# Side-chain swaps at a nanobody interface with a Thoeris anti-defense 2-like protein

The target was a Thoeris anti-defense 2-like domain-containing protein.

Target sequence: MSKETFDFSEALRRMKEGKKVRRKIFADGTYAYIDKNYLGSEALMYNSIGRAAPVLWLLPEPILATDWEEV

Starting nanobody binder, numbered sequentially along the chain: QVQLQESGGGLVQAGGSLRLSCAASGNIFGIEYMGWYRQAPGKERELVAGIISSGSTVYADSVKGRFTISRDNAKNTVYLQMNSLKPEDTAVYYCAVIANTSRGRPRLGLYWGQGTQVTVSS

The predicted pose of the binder on its target:
């Protein structure tokens, strides 16, 4: 039995609602989210243990992944 | 565990050049992304340049044409060549990587260096 998983389209929809999402291959404490006010605009972020970076849009593999889950 | 060691920062006159290096070490079985970020006093940390494993790059508009990111996969090292430096480039520069720390099932995390100061005087 796996936790509910979804593709990036659904992951993005949840992030736009303020949710945090991750993948089964993420290290513990790592997740993605949207920062609605990063340098005055929205940014797709990865966070590991309280330190975040705007990096997700550069990574083609996560966009095609189907193992996203809500944190 | 992953350790990042930045080097190459310092004081430089406007118009000068610096080359930053960041070497990743530890329990690393692949690096998907390496990037440089900077934070000036009172400002948010911003992306300067990034490079993914395929070699594709991105740059902040403010540094395009002046800065060049590159990586040496054999050494797990990322570089930032900074030319035509301006006082507004003054900041602490941080290296960040997305690395797999598992030989088996991948375990991708985001890891940060401690930063290196770059000061550009007029």

Binding was never measured; all structures and outcomes described here were computational predictions.

## The CDR3 loop

The first step swapped P to I at position 106 and R to I at position 107 of the binder, which was predicted to render it less potent at binding. P106 had rested against target I25, whereas isoleucine only grazed it. I107 still met target A27 but could not reproduce the arginine's salt bridge with target D28, and binder L110 lost its contacts with target A52 and A53. Either swap could have been responsible. The starting design remained the template, the best design so far on which each step was built.

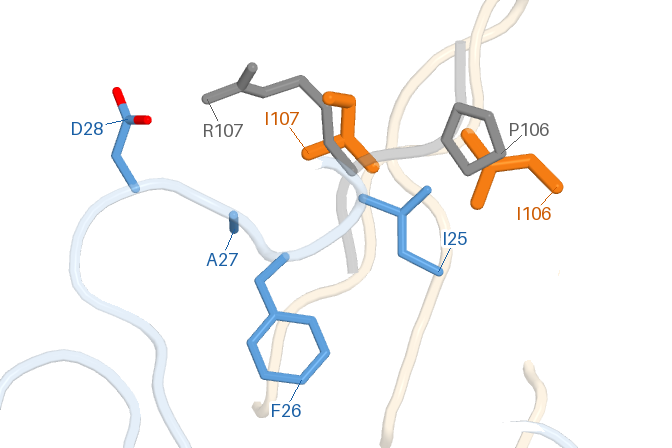
The swaps P to I at position 106 and R to I at position 107, with old side chains in gray, new ones in orange, and target I25, F26, A27 and D28 in blue. Here and below, any dashes link polar atoms that lie close in one sampled model; the text goes by what most predictions agree on, which may be fewer bonds.

Following a swap of L to N at position 110, predicted affinity fell sharply relative to the template. The leucine had lain against target Y46, A52 and A53, with its backbone hydrogen-bonded to target S48. The variant could not be placed reliably on the target, so its contacts were unknown, although a polar amide would plausibly suit that nonpolar patch poorly.

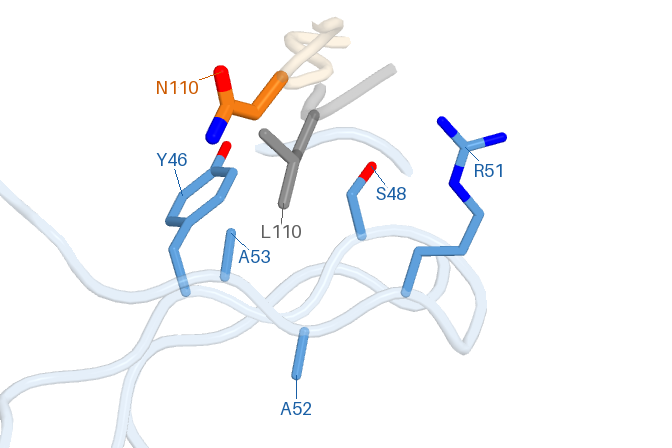
L to N at position 110, beside target Y46, S48, R51, A52 and A53.

Swapping L to W at position 108 favored complex formation in the prediction, and this variant became the template. Both residues leaned on target I25 and formed main-chain hydrogen bonds with the backbone of target I25 and A27. Elsewhere, binder framework residue Y37 gained a hydrogen bond to the backbone of target P54. The broad indole may have covered the target loop more fully, but its unchanged partners offered no clear explanation.

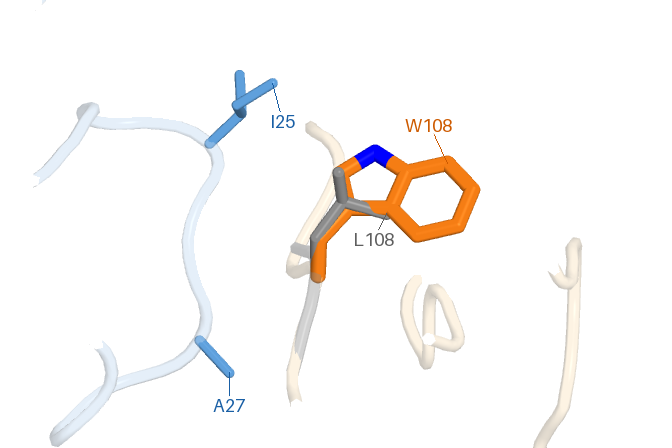
L to W at position 108, beside target I25 and A27.

## CDR2 and the ends of CDR3

A swap of I to V at position 52, in CDR2, registered a drop in predicted affinity and was not kept. The isoleucine had reached target L58 and P60, while valine, shorter by a carbon, merely brushed target L59. The smaller side chain probably left this hydrophobic stretch of loop less well covered.

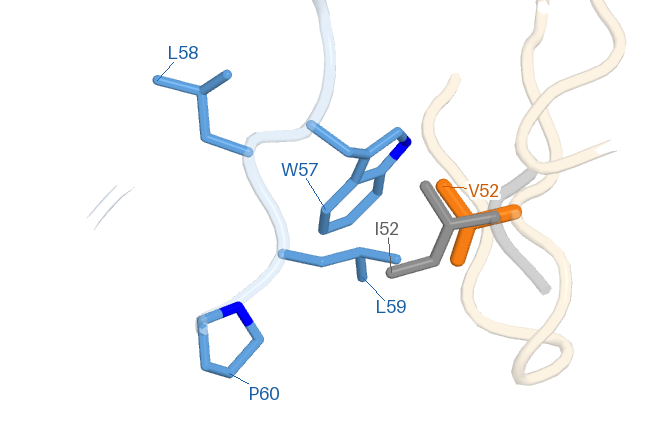
I to V at position 52, with target W57, L58, L59 and P60.

Two CDR3 swaps, I to W at position 98 and R to V at position 105, together produced tighter predicted binding than the template and were carried forward. I98 had touched target Y46 and V55; the tryptophan spread across target F26, T30, Y46 and W57, a largely aromatic surface suited to a large ring. R105 had lain along target K24 and hydrogen-bonded to its backbone, whereas valine found no lasting partner. Binder E32 gained contact with target L59, while binder Y37 lost its hydrogen bond to target P54 and binder L110 drew away from target Y46. The tryptophan was the more plausible source of the gain, but this step did not separate the swaps.

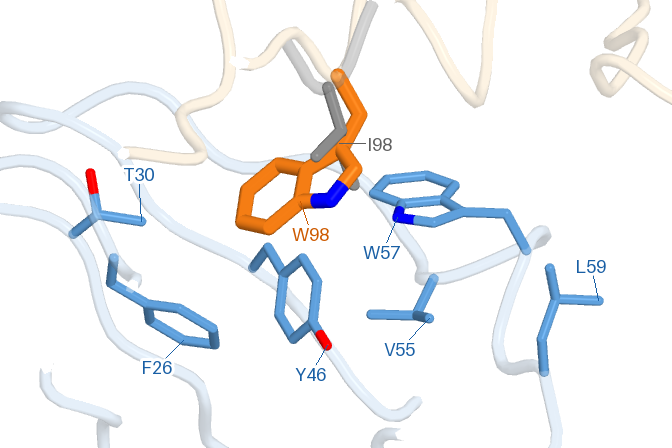
I to W at position 98, with target F26, T30, Y46, V55, W57 and L59.

The next swap, L to Q at position 110, was predicted to bind far more loosely than the new template. Glutamine preserved the backbone hydrogen bond to target S48 and added hydrogen bonds to the backbone of target Y46 and R51, but gave up the leucine's packing against target A52 and A53. Binder L47 also lost its backbone hydrogen bond to target Y38. The new polar bonds apparently did not repay the lost nonpolar contact, perhaps because an amide must shed water to form them.

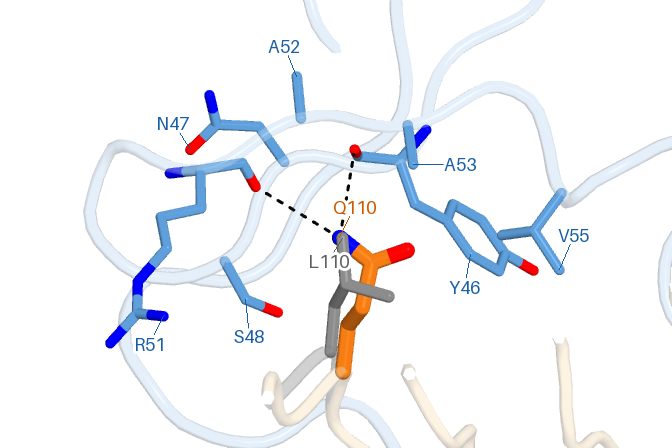
L to Q at position 110, among target Y46, S48, R51, A52 and A53.

Swapping W to R at position 98 rendered the modelled binder much less potent at binding the target. Arginine held on to target Y46 but left target F26, T30 and W57. Binder L110 regained target Y46, and binder E32 lost target L59. A flexible, charged side chain, despite its length, seemed a poor substitute for a flat ring among aromatic neighbors, and W98 was retained.

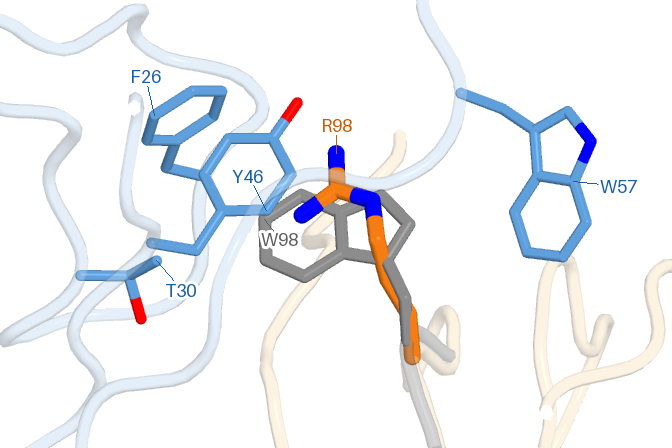
W to R at position 98, with target F26, T30, Y46 and W57.

After a swap of L to T at position 110, computed affinity decreased greatly from that of the template. The backbone hydrogen bond to target S48 survived, but the side chain no longer met target A52 and A53, and a new contact between binder W98 and target L59 did not compensate. Threonine was probably too short and too polar to stand in for leucine.

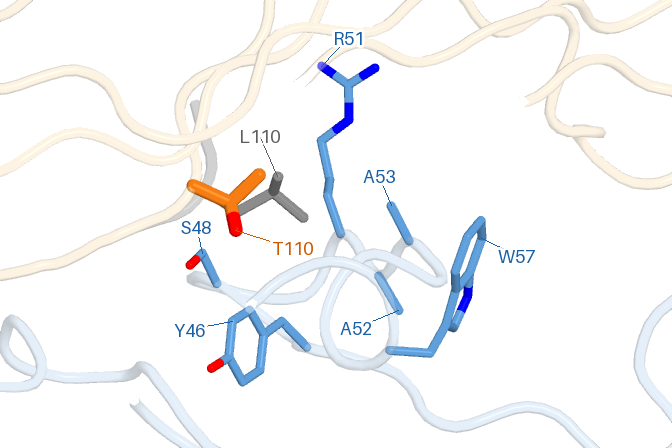
L to T at position 110, near target Y46, S48, A52, A53 and W57.

Combining I to T at position 52 with W to I at position 98 was predicted to disfavor complex formation strongly. Residue 52, which lay against target W57 in this template, met target L58 instead. The restored I98 returned to target Y46 and V55, abandoning target F26, T30 and W57, while binder L110 regained target Y46. The result was consistent with an advantage for tryptophan at position 98, although the threonine could also have contributed. Neither swap was kept.

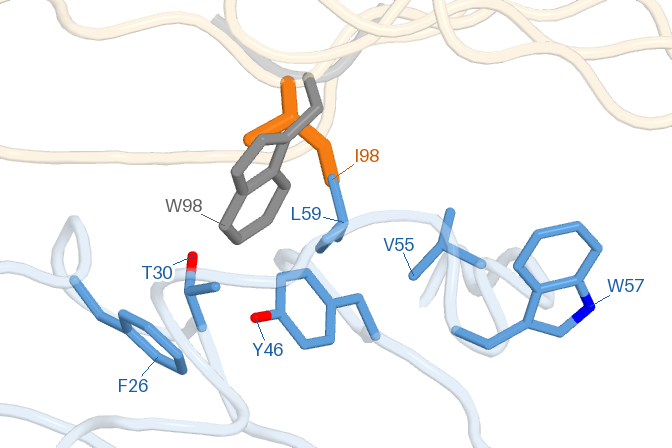
W to I at position 98, with target F26, T30, Y46, V55, W57 and L59.

## Contacts from all three CDRs

The pair Y to D at position 33, in CDR1, and L to F at position 110 registered a large fall in predicted affinity. Y33 had lain across target L56 and W57, whereas aspartate touched only L56 and brought a charge to a hydrophobic loop. F110 kept the backbone bond to target S48 and the contact with target A53 but lost A52, and binder L47 lost its hydrogen bond to target Y38. Both swaps removed packing, so the cost could not be assigned to either.

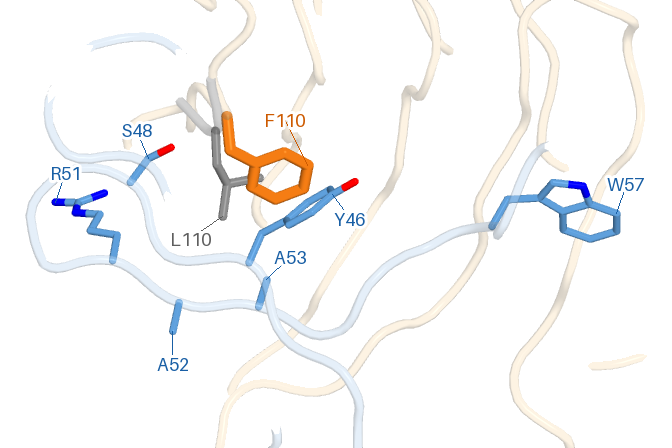
L to F at position 110, near target Y46, S48, A52, A53 and W57.

A swap of L to A at position 110 produced far looser predicted binding than the template. The backbone bond to target S48 again persisted while the contacts with target A52 and A53 disappeared, although binder framework residue W112 picked up A52. Since alanine introduced no polar group, the result suggested that nonpolar character was not enough and that the leucine's reach mattered too.

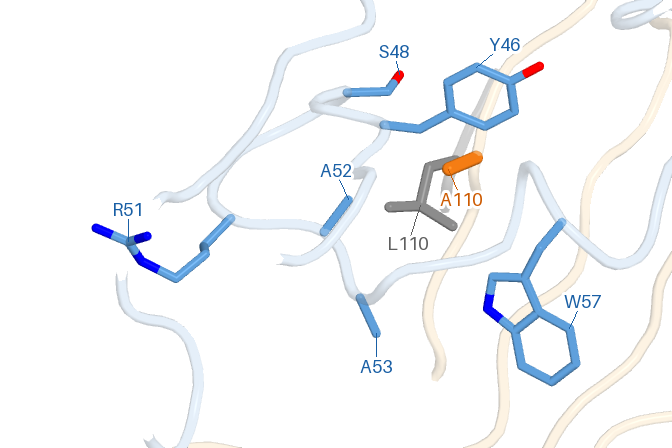
L to A at position 110, near target Y46, S48, R51, A52 and A53.

With I to H at position 52, the binder was expected to bind more tightly than the template, which it replaced. Histidine rested against target W57, just as isoleucine had. Binder L110 recovered target Y46, but binder E32 and Y37 lost their contacts with target L59 and P54, respectively, and binder L47 lost its hydrogen bond to target Y38. The imidazole may have paired better with the target's indole ring, though the contacts alone did not account for the gain.

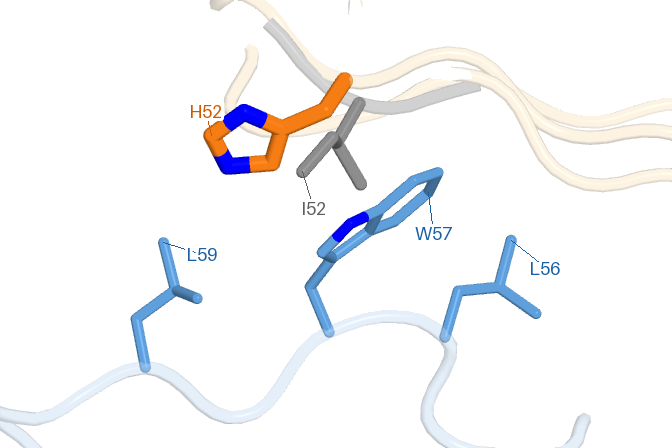
I to H at position 52, beside target L56, W57 and L59.

Swapping L to F at position 110 together with Y to G at position 111 was predicted to render the binder far less potent at binding. Phenylalanine retained target Y46 and A53 and the backbone bond to target S48, but again missed A52. Y111 had only skimmed target A27, and glycine made no persistent contact; binder H52 gained target L59. The rigid ring may have fitted less well than branched leucine, or glycine may have loosened CDR3, and these possibilities could not be told apart.

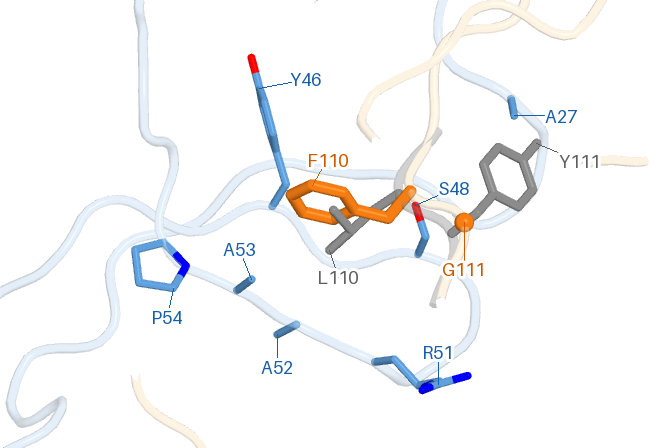
L to F at position 110 and Y to G at position 111, with target A27, Y46, S48, A52 and A53.

Following L to R at position 110, predicted affinity decreased steeply, and the template stood. No dependable binding arrangement emerged to compare with the leucine's contacts at target Y46, S48, A52 and A53. A long, charged side chain was presumably hard to accommodate against a tyrosine ring and alanine methyl groups.

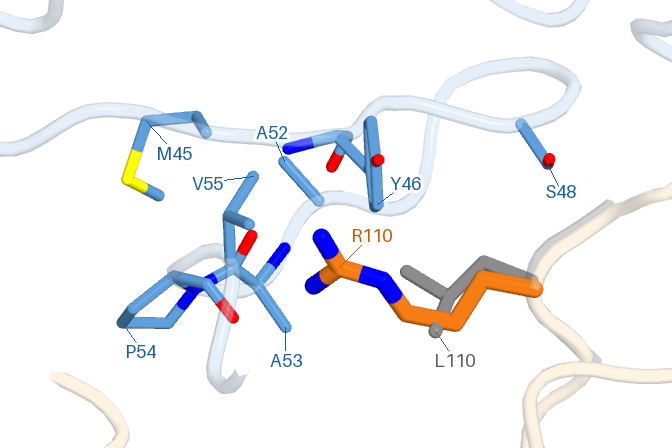
L to R at position 110, with the variant overlaid on the earlier design's pose near target Y46, S48, A52 and A53.

Swapping V to L at binder position 58, in CDR2, left predicted complex formation essentially unaffected and was not adopted. Valine had touched target W57, and leucine extended to target L56 as well. The position seemed to tolerate a somewhat larger aliphatic residue without profiting from the added contact.

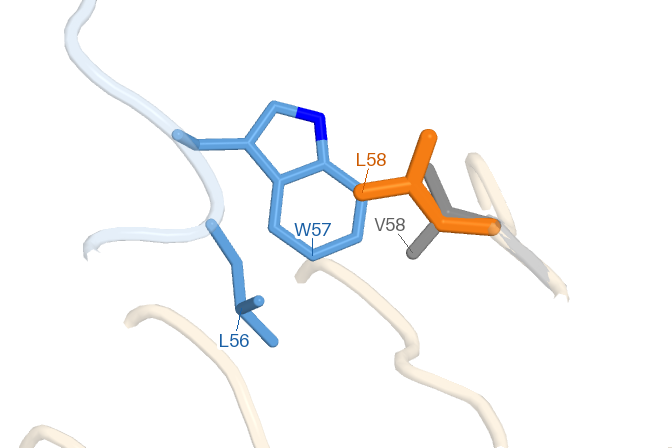
V to L at binder position 58, beside target L56 and W57.

A swap of W to N at position 98 registered a large loss of computed affinity. In this template the tryptophan covered target F26, T30 and Y46, whereas asparagine held no stable contact. Binder L110 also lost target A52. Binder R45 was no longer close to the like-charged target R51, but any relief was evidently insufficient. Together with the arginine variant, this suggested a need for a broad, largely nonpolar side chain at position 98.

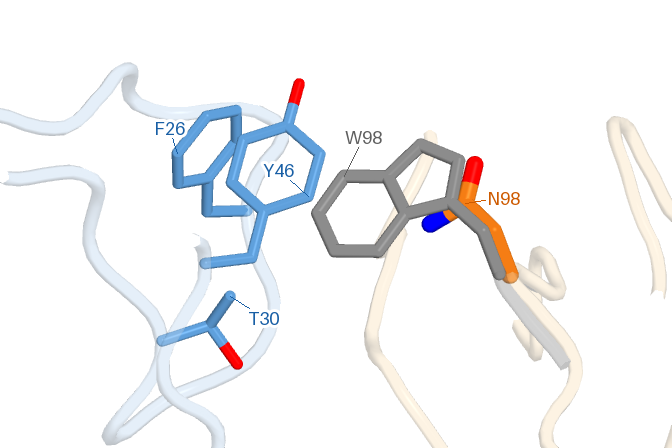
W to N at position 98, with target F26, T30 and Y46.

A swap of P to W at position 106 produced looser predicted binding than the template and was discarded. Both residues lay against target I25, so the contacts did not explain the difference. Proline restricts the backbone and may have helped to shape CDR3, a reading also compatible with the earlier double swap that put isoleucine here.

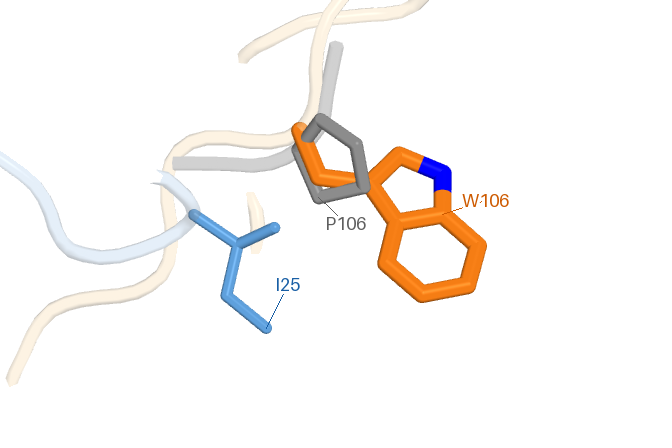
P to W at position 106, beside target I25.

## The interface as a whole

The best design carried I to H at position 52, I to W at position 98, R to V at position 105 and L to W at position 108. It was predicted to bind far better than the starting nanobody, and its interface was modelled with confidence.

Final sequence: QVQLQESGGGLVQAGGSLRLSCAASGNIFGIEYMGWYRQAPGKERELVAGIHSSGSTVYADSVKGRFTISRDNAKNTVYLQMNSLKPEDTAVYYCAVWANTSRGVPRWGLYWGQGTQVTVSS

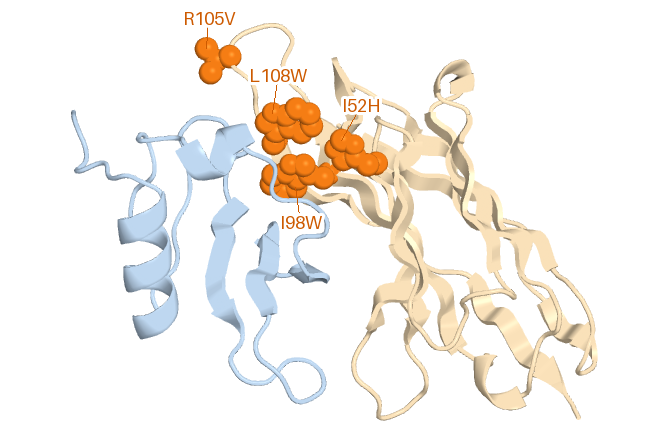
The whole final complex, with the target in pale blue, the binder in pale orange and side chains that differ from the start as orange spheres.

The predictions favored a binder whose CDR3 covered the target's nonpolar surface with well-fitted side chains. This meant leucine at position 110 against target Y46, A52 and A53, and tryptophan at position 98 against target F26, T30 and Y46. Along the target loop from K24 to A27, they favored proline at position 106 and tryptophan at position 108, whose backbone paired with that of the target. Binder R107 also engaged this loop, although neither it nor V105 was assessed alone.

Outside CDR3, histidine was the preferred residue tried at position 52, next to target W57, and valine and leucine served about equally at position 58. Binder Y33 covered target L56 and W57. Binder framework residues Y37, E44, R45, L47 and W112 completed the interface but were never varied.

The predictions argued most strongly against short, polar or charged residues at position 110, even when they added hydrogen bonds, and against arginine or asparagine at position 98. They also disfavored valine at position 52 and tryptophan at position 106. Phenylalanine at 110, aspartate at 33 and glycine at 111 warranted caution, though each appeared only in paired swaps.